# Fitting a nanobody to NADH-quinone oxidoreductase subunit F

A surface that mixes charged and oily side chains sets a binder two tasks at once: cover the nonpolar patches, and leave each nearby charge with either water or a partner. Our site, a group of helices and loops on NADH-quinone oxidoreductase subunit F from Pseudomonadota, is such a surface. All the structures and binding effects here come from computation, not measurement.

The target, possibly one domain of the full protein: MNVFIHRGAGAYICGEESAQIESIEGRKGMPRLKPPFPAAVGLYGSPTTVNNVETIAVVGDILRRGSGWFSSLGIPNNTGTKVFCISGHVNNPCNVEEELGIPMRELIEKYAGGVIGGWDNLLAVIPGGSSVPMLPKHICDDITMDFDSLRAAKSGLGTAGLIVMDKSTDLIEAIERISSFYMHESCGQCSPCREGTGWMWRMMRKMLDGTAEESEIDKLLDVASQIEGHTICALADAAVWPIQGLFRHFRSVVEERLRNSKAQRLA

The starting nanobody: EVQLVESGGGLVQPGGSLTLSCAASGFSVRGELVAWYRQAPGKKRELVAFIIGGDIEVYMDSVKGRFTISRDNAKNSVYLQMNSLRAEDTAVYYCAAHDSERGEDSWGQGTLVTVSS

Computed backbone of the complex, before any changes:
């Protein structure tokens, strides 16, 4: 078996399987139209299987120790381990491998030194990288880091990249920055993604600076719901979900921002 | 064969009105993102407005309050009602639609709108 390491140019969309193949072949990492699928015509025209690197990394240990060992880790229906990347408002940012199903609070306190200012200073956590909706503190208090529990909370495990946000965080600014990222990472192939991510970001800027009308909140959410599921790849979905998370849990914060800003302009 | 045909352009005085039509064939516009763009001479093509889903309307600030986009699924057509026209609205107007089944956009050939005294 031959193993090669290829350095890519770092575009976010290259995590999509056909865009990754395009990047390796030296082209712009844009998702291919399907069919054909990579299993039939993939890397340099050959049949290609694409697997997550974290999946491949544990195969050797599974073969040596047996599948019973790996399935004994974690919790029922969410067995095995995951690498959790813990960052943001924690005392000791770190990467740690742990069993699926570890309580979020335990993960943060045991490995990352806890939230800056203590657990009571926690505002919200994005548990699975920038593409998943944030969770407010009261859900974070008891939630476990597994696929099923996070999905039931209308979020996700995703890449297990925890972004911990204490009460000093401007959540509107955080989501505006995430919206800017997805707009810039759009490949531009289809108009729901291209035009939708741009418009959603401009609306989030208006929410941040307080110039949006309160009625524009529902319009933003309506457009976001119509973009979801209408693209070649999942990037537009990833742009929508953080916005949905903000308004699901912190709509009153946005409403107060808009009301206070309007009152100051009229004063 | 997917085809978008714009019509309704012409010469109009400042403050006047025009209705542009975009008739689609070869696919259904129902629920799809259908957009109007415009391109003035020597300028980049710019988004004007789009309609998506159950007729959610989005407008760029330059046309908000003056233009109205609408969709008639029975006629497989999208319209742009342009009111209070200004000289800076002079451009070739293009209809574009996303075909979610094919994962690609289709474009019309454009219709010229001239706003002049």
């Amino acid at each position: 078996m031959n193993v090669f390491i290829h350095r890519g140019a770092g575009a976010y969309i290259c995590g999509e399987e056909s865009a990754q193949i395009e990047s390796i072949e030296g082209r712009k990492g844009m998702p291919r139209l399907k069919p054909p699928f990579p299993a039939a015509v993939g890397l340099y025209g050959s049949p290609t299987t694409v697997n997550n690197v974290e999946t491949i990394a544990v195969v050797g240990d599974i073969l040596r120790r047996g599948s019973g060992w790996f399935s004994s880790l974690g919790i029922p229906n969410n067995t095995g381990t995951k690498v959790f990347c813990i960052s943001g408002h924690v005392n000791n940012p770190c990467n740690v491998e742990e069993e699926l199903g570890i309580p979020m609070r335990e993960l943060i306190e045991k490995y990352a030194g806890g939230v800056i200012g203590g657990w009571d200073n926690l505002l919200a956590v994005i548990p699975g990288g920038s593409s998943v909706p944030m969770l407010p503190k009261h859900i974070c208090d008891d939630i476990t880091m597994d696929f099923d529990s996070l999905r039931a909370a209308k979020s996700g495990l995703g890449t297990a990249g925890l972004i911990v946000m204490d009460k000093s965080t401007d959540l509107i600014e955080a989501i505006e920055r995430i919206s800017s990222f997805y707009m810039h990472e759009s490949c531009g192939q289809c108009s729901p993604c291209r035009e939708g991510t741009g418009w959603m970001w401009r609306m989030m800027r208006k929410m941040l600076d307080g110039t949006a009308e309160e009625s524009e909140i529902d319009k933003l959410l309506d457009v976001a719901s119509q973009i979801e599921g209408h693209t070649i790849c999942a990037l537009a979905d990833a742009a929508v979900w953080p916005i949905q998370g903000l308004f699901r849990h912190f709509r009153s914060v946005v409403e107060e921002r808009l009301r206070n800003s309007k009152a100051q302009r009229l004063a | 064969e997917v085809q978008l045909v714009e019509s309704g352009g012409g010469l109009v005085q400042p403050g006047g009105s025009l209705t542009l039509s975009c008739a689609a064939s070869g696919f259904s516009v129902r629920g799809e993102l259908v957009a109007w763009y415009r391109q003035a001479p020597g300028k980049k093509r710019e988004l004007v407005a789009f309609i998506i889903g159950g007729d959610i309307e989005v407008y760029m600030d330059s046309v908000k309050g003056r233009f109205t986009i609408s969709r008639d699924n029975a006629k497989n057509s999208v319209y742009l009602q342009m009111n209070s026209l200004r000289a800076e609205d002079t451009a070739v107007y293009y209809c574009a639609a996303h075909d979610s089944e094919r994962g690609e956009d289709s474009w019309g050939q454009g219709t010229l709108v001239t706003v002049s005294s």

Residues are numbered sequentially along each chain, not by an antibody scheme. The starting design has no reliably predicted position on the target. It serves as the first running best, and each mutant is built from and compared with the running best of the moment.

## The CDR2 and CDR3 binding loops

The first mutant changes isoleucine 52 to valine and glutamate 57 to arginine in CDR2, and arginine 102 to leucine in CDR3. According to the prediction, it binds worse than the running best. It trims a nonpolar side chain, reverses one charge and removes another, but neither design docks convincingly, so contacts cannot tell us which change matters.

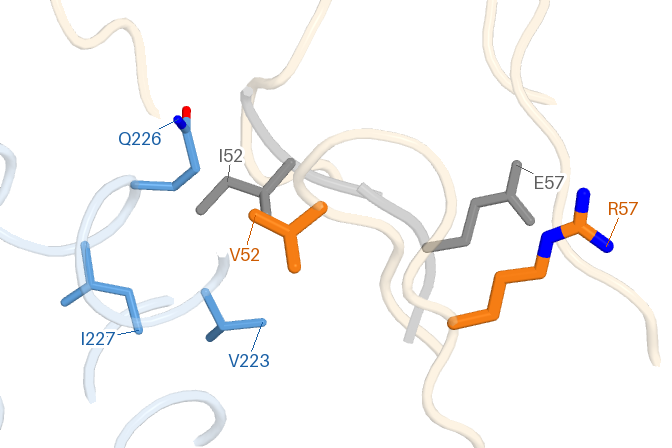
Isoleucine 52 to valine and glutamate 57 to arginine, with old side chains in gray, new ones in orange, and target Val223, Gln226 and Ile227 in blue. Each close-up shows one of several predicted models, with close polar atoms joined by dashes; the discussion ignores those that don't recur across predictions.

Changing phenylalanine 50 to arginine in CDR2 is a probable impairment. An aromatic ring gives way to a flexible, positive side chain, again with no dependable pose to explain the result. The starting design stays.

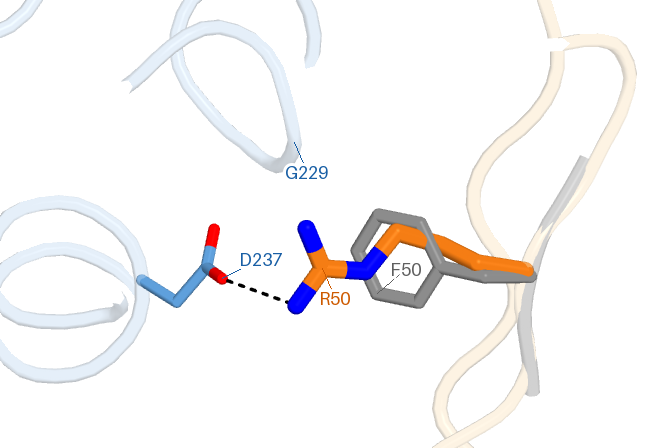
Phenylalanine 50 to arginine near target Gly229 and Asp237, with the old binder laid onto the new pose.

## Around the target's Pro192 and Gln226

Leucine 33 to phenylalanine, in the binder's CDR1, is classed as enhancing predicted affinity. A defined pose now emerges, with Phe33 resting against target Ser191, Pro192 and Glu195. Aromatic faces pair well with proline rings, so phenylalanine may offer a seat that branched leucine cannot. This mutant becomes the running best.

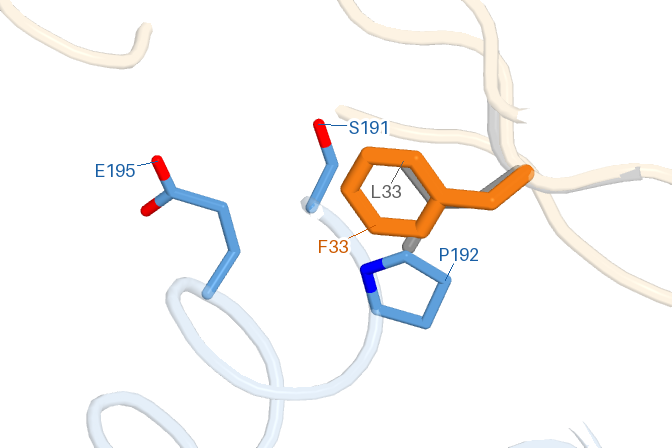
Leucine 33 to phenylalanine, with target Ser191, Pro192 and Glu195.

Grafting two mutations onto the running best, glycine 54 to glutamate in CDR2 and histidine 98 to tyrosine in CDR3, improves its modelled grip. Gly54 has no steady partner, and Glu54 only grazes target Gln226. Tyr98 lies against target Cys190 and Pro192 just as histidine does, though its larger ring may cover them better.

Elsewhere, binder Phe50 picks up target Val223, while binder Asp105 loses a hydrogen bond to the backbone of target Ser191. Neither mutation can take sole credit, and both are carried forward.

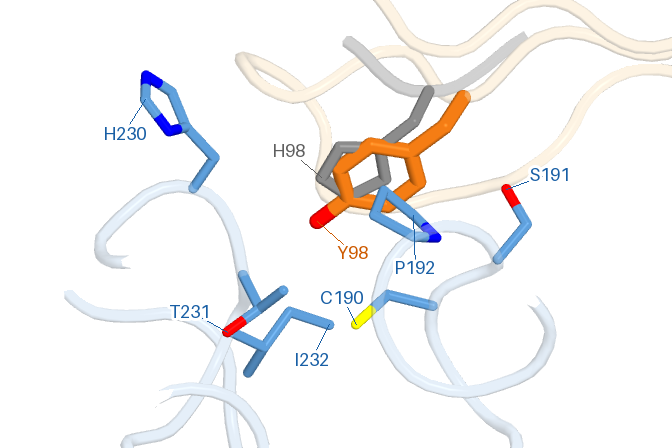
Histidine 98 to tyrosine, among target residues including Cys190, Pro192, His230 and Ile232.

With phenylalanine 33 to lysine, isoleucine 52 to threonine and aspartate 105 to leucine, the binder is expected to bind far less tightly. In the running best, Phe33 covers the Pro192 patch, Ile52 leans on target Gln226, and CDR3's Asp105 forms a hydrogen bond to target Ser191 and a salt bridge to Arg194. The mutant has no reliable pose. Making two nonpolar positions polar while stripping away a paired charge offers several plausible causes, which we cannot separate.

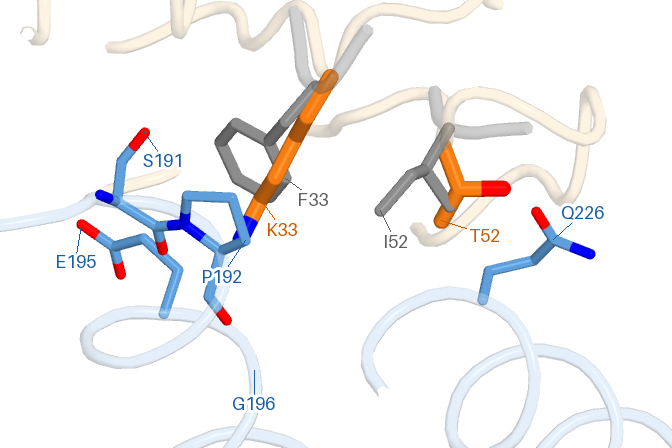
Phenylalanine 33 to lysine and isoleucine 52 to threonine, laid onto the earlier pose near target Ser191, Pro192, Glu195 and Gln226.

For isoleucine 52 to histidine alone, the computed verdict is a large loss. Ile52 sits against target Gln226, whereas the histidine mutant cannot be placed with any certainty. A polar ring might seem a natural neighbor for glutamine, but this spot appears to prefer isoleucine's shape and nonpolar surface.

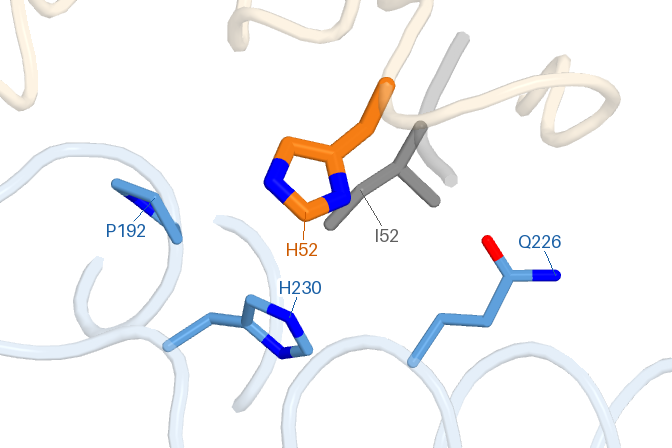
Isoleucine 52 to histidine, with target Pro192, Gln226 and His230.

## The CDR1 flank and the target's charged helices

The valine 29 to leucine mutant is predicted to bind better than the running best. Neither side chain at this CDR1 position keeps a lasting contact with the target, so the interface does not explain the gain. The extra carbon might help settle the loop that carries Phe33. Leu29 is kept.

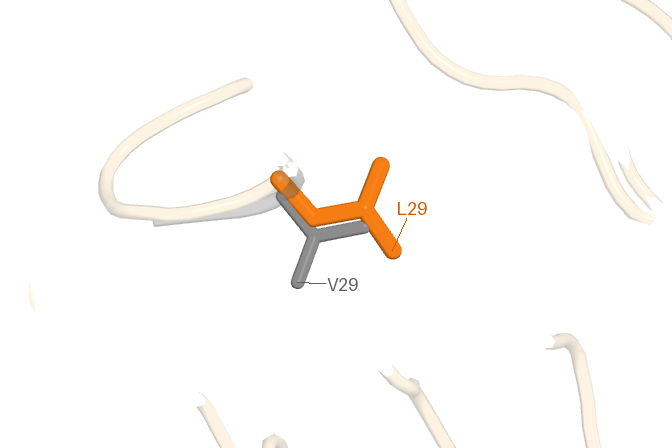
Valine 29 to leucine, with no target residue close enough to draw.

Isoleucine 56 to valine, in CDR2, is probably a wash. Isoleucine meets target Asp222 and Gln226, and valine keeps both while also touching Val223. The two branched, nonpolar side chains seem interchangeable here, a reminder that another contact need not mean a better design. Ile56 stays.

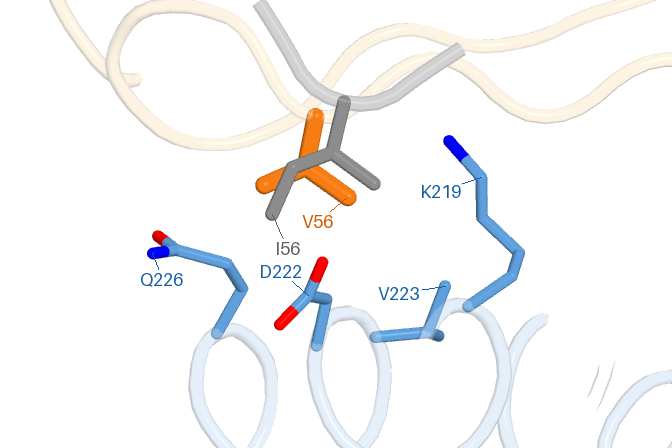
Isoleucine 56 to valine, with target Lys219, Asp222, Val223 and Gln226.

Aspartate 105 to arginine is classed as sharply reducing predicted affinity. The hydrogen bond to target Ser191 and the salt bridge to Arg194 disappear, and the new positive charge sits close to that same arginine. Trading attraction for repulsion is the likely cause, and the running best keeps its aspartate.

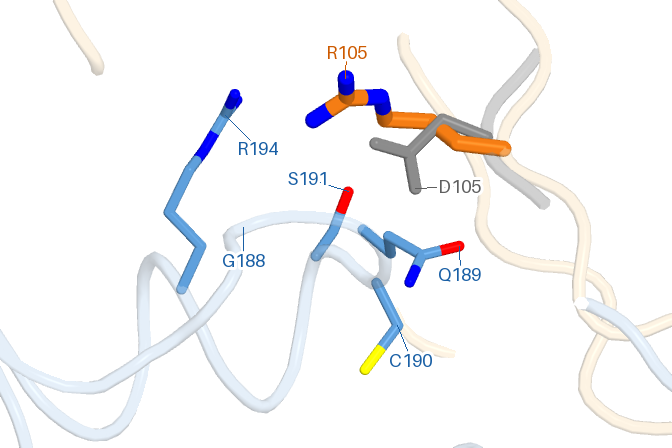
Aspartate 105 to arginine, beside target residues including Cys190, Ser191 and Arg194.

The next mutant combines arginine 30 to glycine and glutamate 32 to asparagine in CDR1 with arginine 102 to lysine in CDR3. The computed verdict is a gain. Positions 30 and 32 have no persistent target contact before or after, and Lys102 merely brushes the target's Leu33, as Arg102 does. These contacts leave the improvement unexplained. All three mutations join the running best.

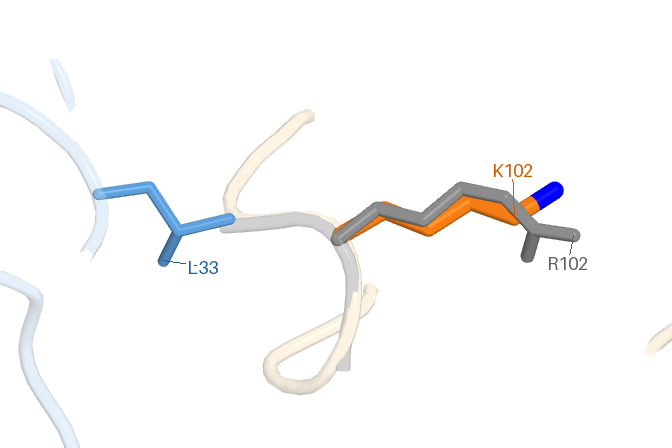
Arginine 102 to lysine, beside the target's Leu33.

## The Gln226 helix and the Cys190 patch

Introducing glycine 53 to glutamate in CDR2 greatly loosens the modelled grip. Glycine only skims target Gln226, while glutamate presses against it. Meanwhile, neighboring binder Ile52 loses a contact with target Ile227 that the running best has by now acquired. A bulky, charged side chain may crowd the helix or distort a turn that relies on glycine's flexibility. Gly53 is retained.

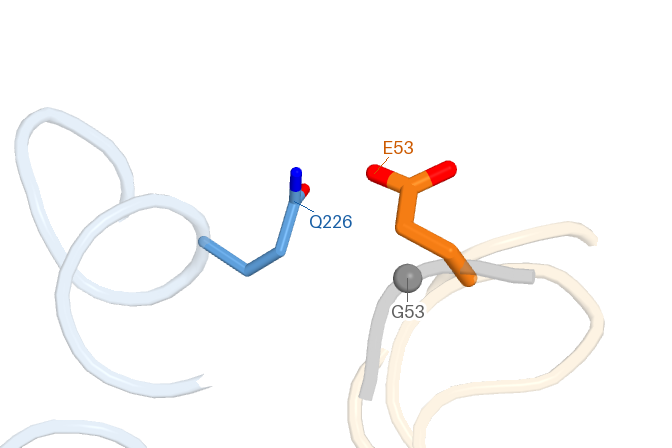
Glycine 53 to glutamate, with target Gln226.

With phenylalanine 50 to glycine, isoleucine 52 to arginine and tyrosine 98 to leucine, binding is expected to be much weaker. Beforehand, Phe50 covers target Val223, Ile52 meets Gln226 and Ile227, and Tyr98 lies on Cys190 and Pro192. Afterward, no trustworthy pose remains. Removing two rings and adding a charge plausibly disrupts both patches, although each mutation's share is unknown.

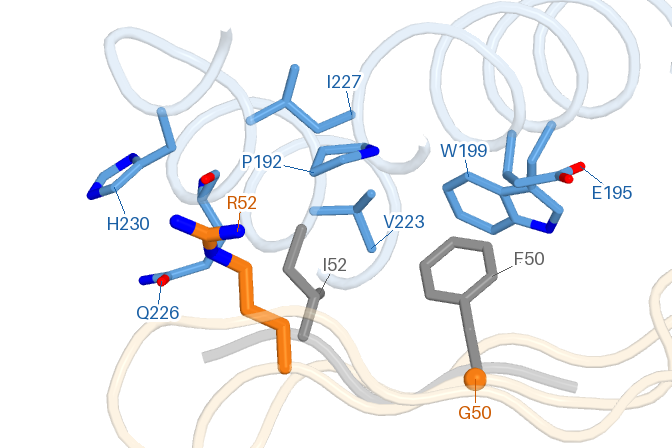
Isoleucine 52 to arginine and phenylalanine 50 to glycine, laid onto the earlier pose near target residues including Val223, Gln226 and Ile227.

A mutant carrying phenylalanine 33 to tyrosine, glycine 53 to tyrosine and tyrosine 98 to isoleucine is predicted to bind far worse than the running best. It alters both rings that meet target Pro192 and adds bulk where Gly53 skims Gln226, and it no longer docks clearly. Crowding at position 53 would fit the glutamate result, but the added hydroxyl at 33 or the missing ring at 98 could also contribute.

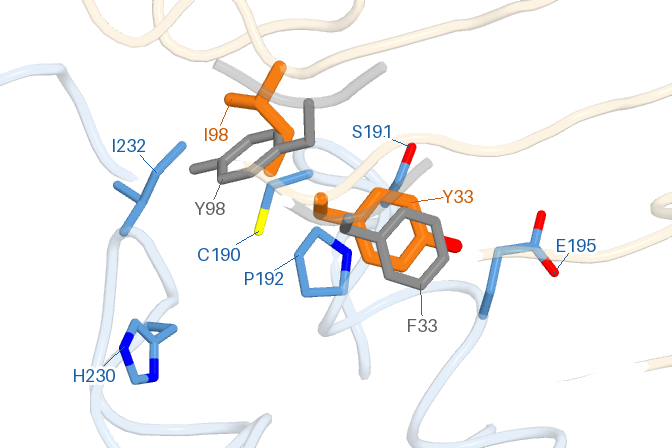
Phenylalanine 33 to tyrosine and tyrosine 98 to isoleucine, with target residues including Cys190, Pro192 and Glu195.

For leucine 29 to isoleucine, glycine 31 to asparagine and tyrosine 98 to histidine together, the computed verdict is a large loss. Neither CDR1 position holds the target steadily in either design, and His98 keeps tyrosine's contacts with Cys190 and Pro192. Binder Asp105 nestles against target Ser191 and regains the hydrogen bond to its backbone, but Ile52 loses target Ile227. The result fits a preference for tyrosine at 98, though a change in CDR1's shape could equally be responsible.

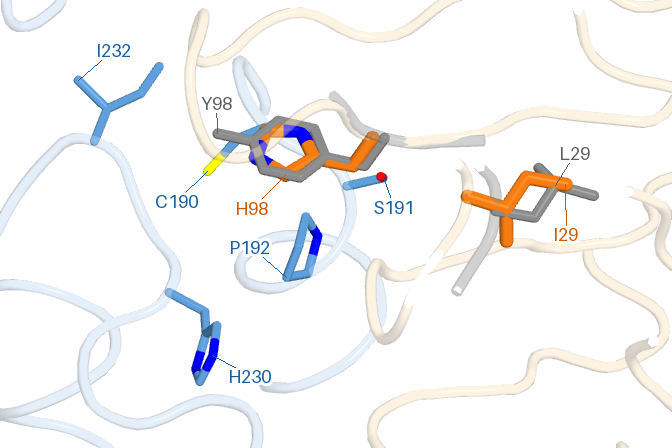
Tyrosine 98 to histidine and leucine 29 to isoleucine, with target residues including Cys190, Ser191 and Pro192.

## The whole interface

The best design overall is the tenth mutant, which differs from the start by Leu29, Gly30, Asn32, Phe33, Glu54, Tyr98 and Lys102. It is predicted to bind far better than the starting nanobody, through a well-defined interface.

Its sequence: EVQLVESGGGLVQPGGSLTLSCAASGFSLGGNFVAWYRQAPGKKRELVAFIIGEDIEVYMDSVKGRFTISRDNAKNSVYLQMNSLRAEDTAVYYCAAYDSEKGEDSWGQGTLVTVSS

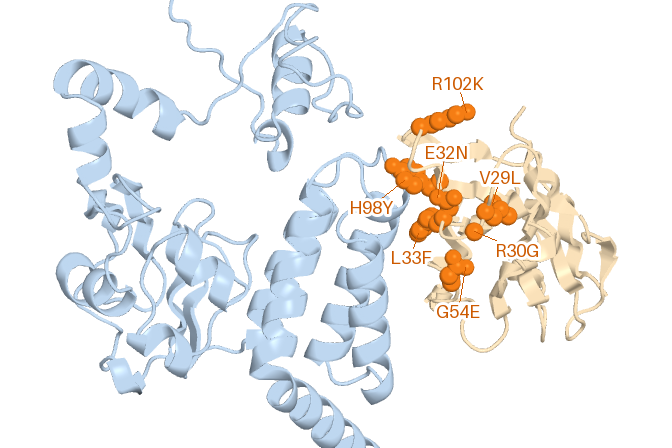
The final complex, with the target in pale blue, the binder in pale orange and side chains that differ from the start as orange spheres.

Unchanged residues complete the interface. In the binder's framework, Tyr37 hydrogen-bonds to target Arg194 and Glu195, Leu47 rests on Glu195, and Met60 joins CDR2's Val58 against target Trp199. The backbone of binder Glu57 hydrogen-bonds to target Lys219. Binder Lys64 forms a salt bridge with target Glu216, though it also lies near positive Lys206.

The predictions favor a binder with aromatic rings around target Pro192: phenylalanine at 33 and, less certainly, tyrosine at 98. Along the Gln226 helix they favor nonpolar side chains, with phenylalanine at 50, isoleucine at 52 and either isoleucine or valine at 56, plus a compact glycine at 53. At 105 they favor a negative aspartate facing target Arg194, and at 29 leucine over valine, despite its lack of steady contact. They argue against arginine at 50, histidine at 52, a bulky side chain at 53 and a positive charge at 105.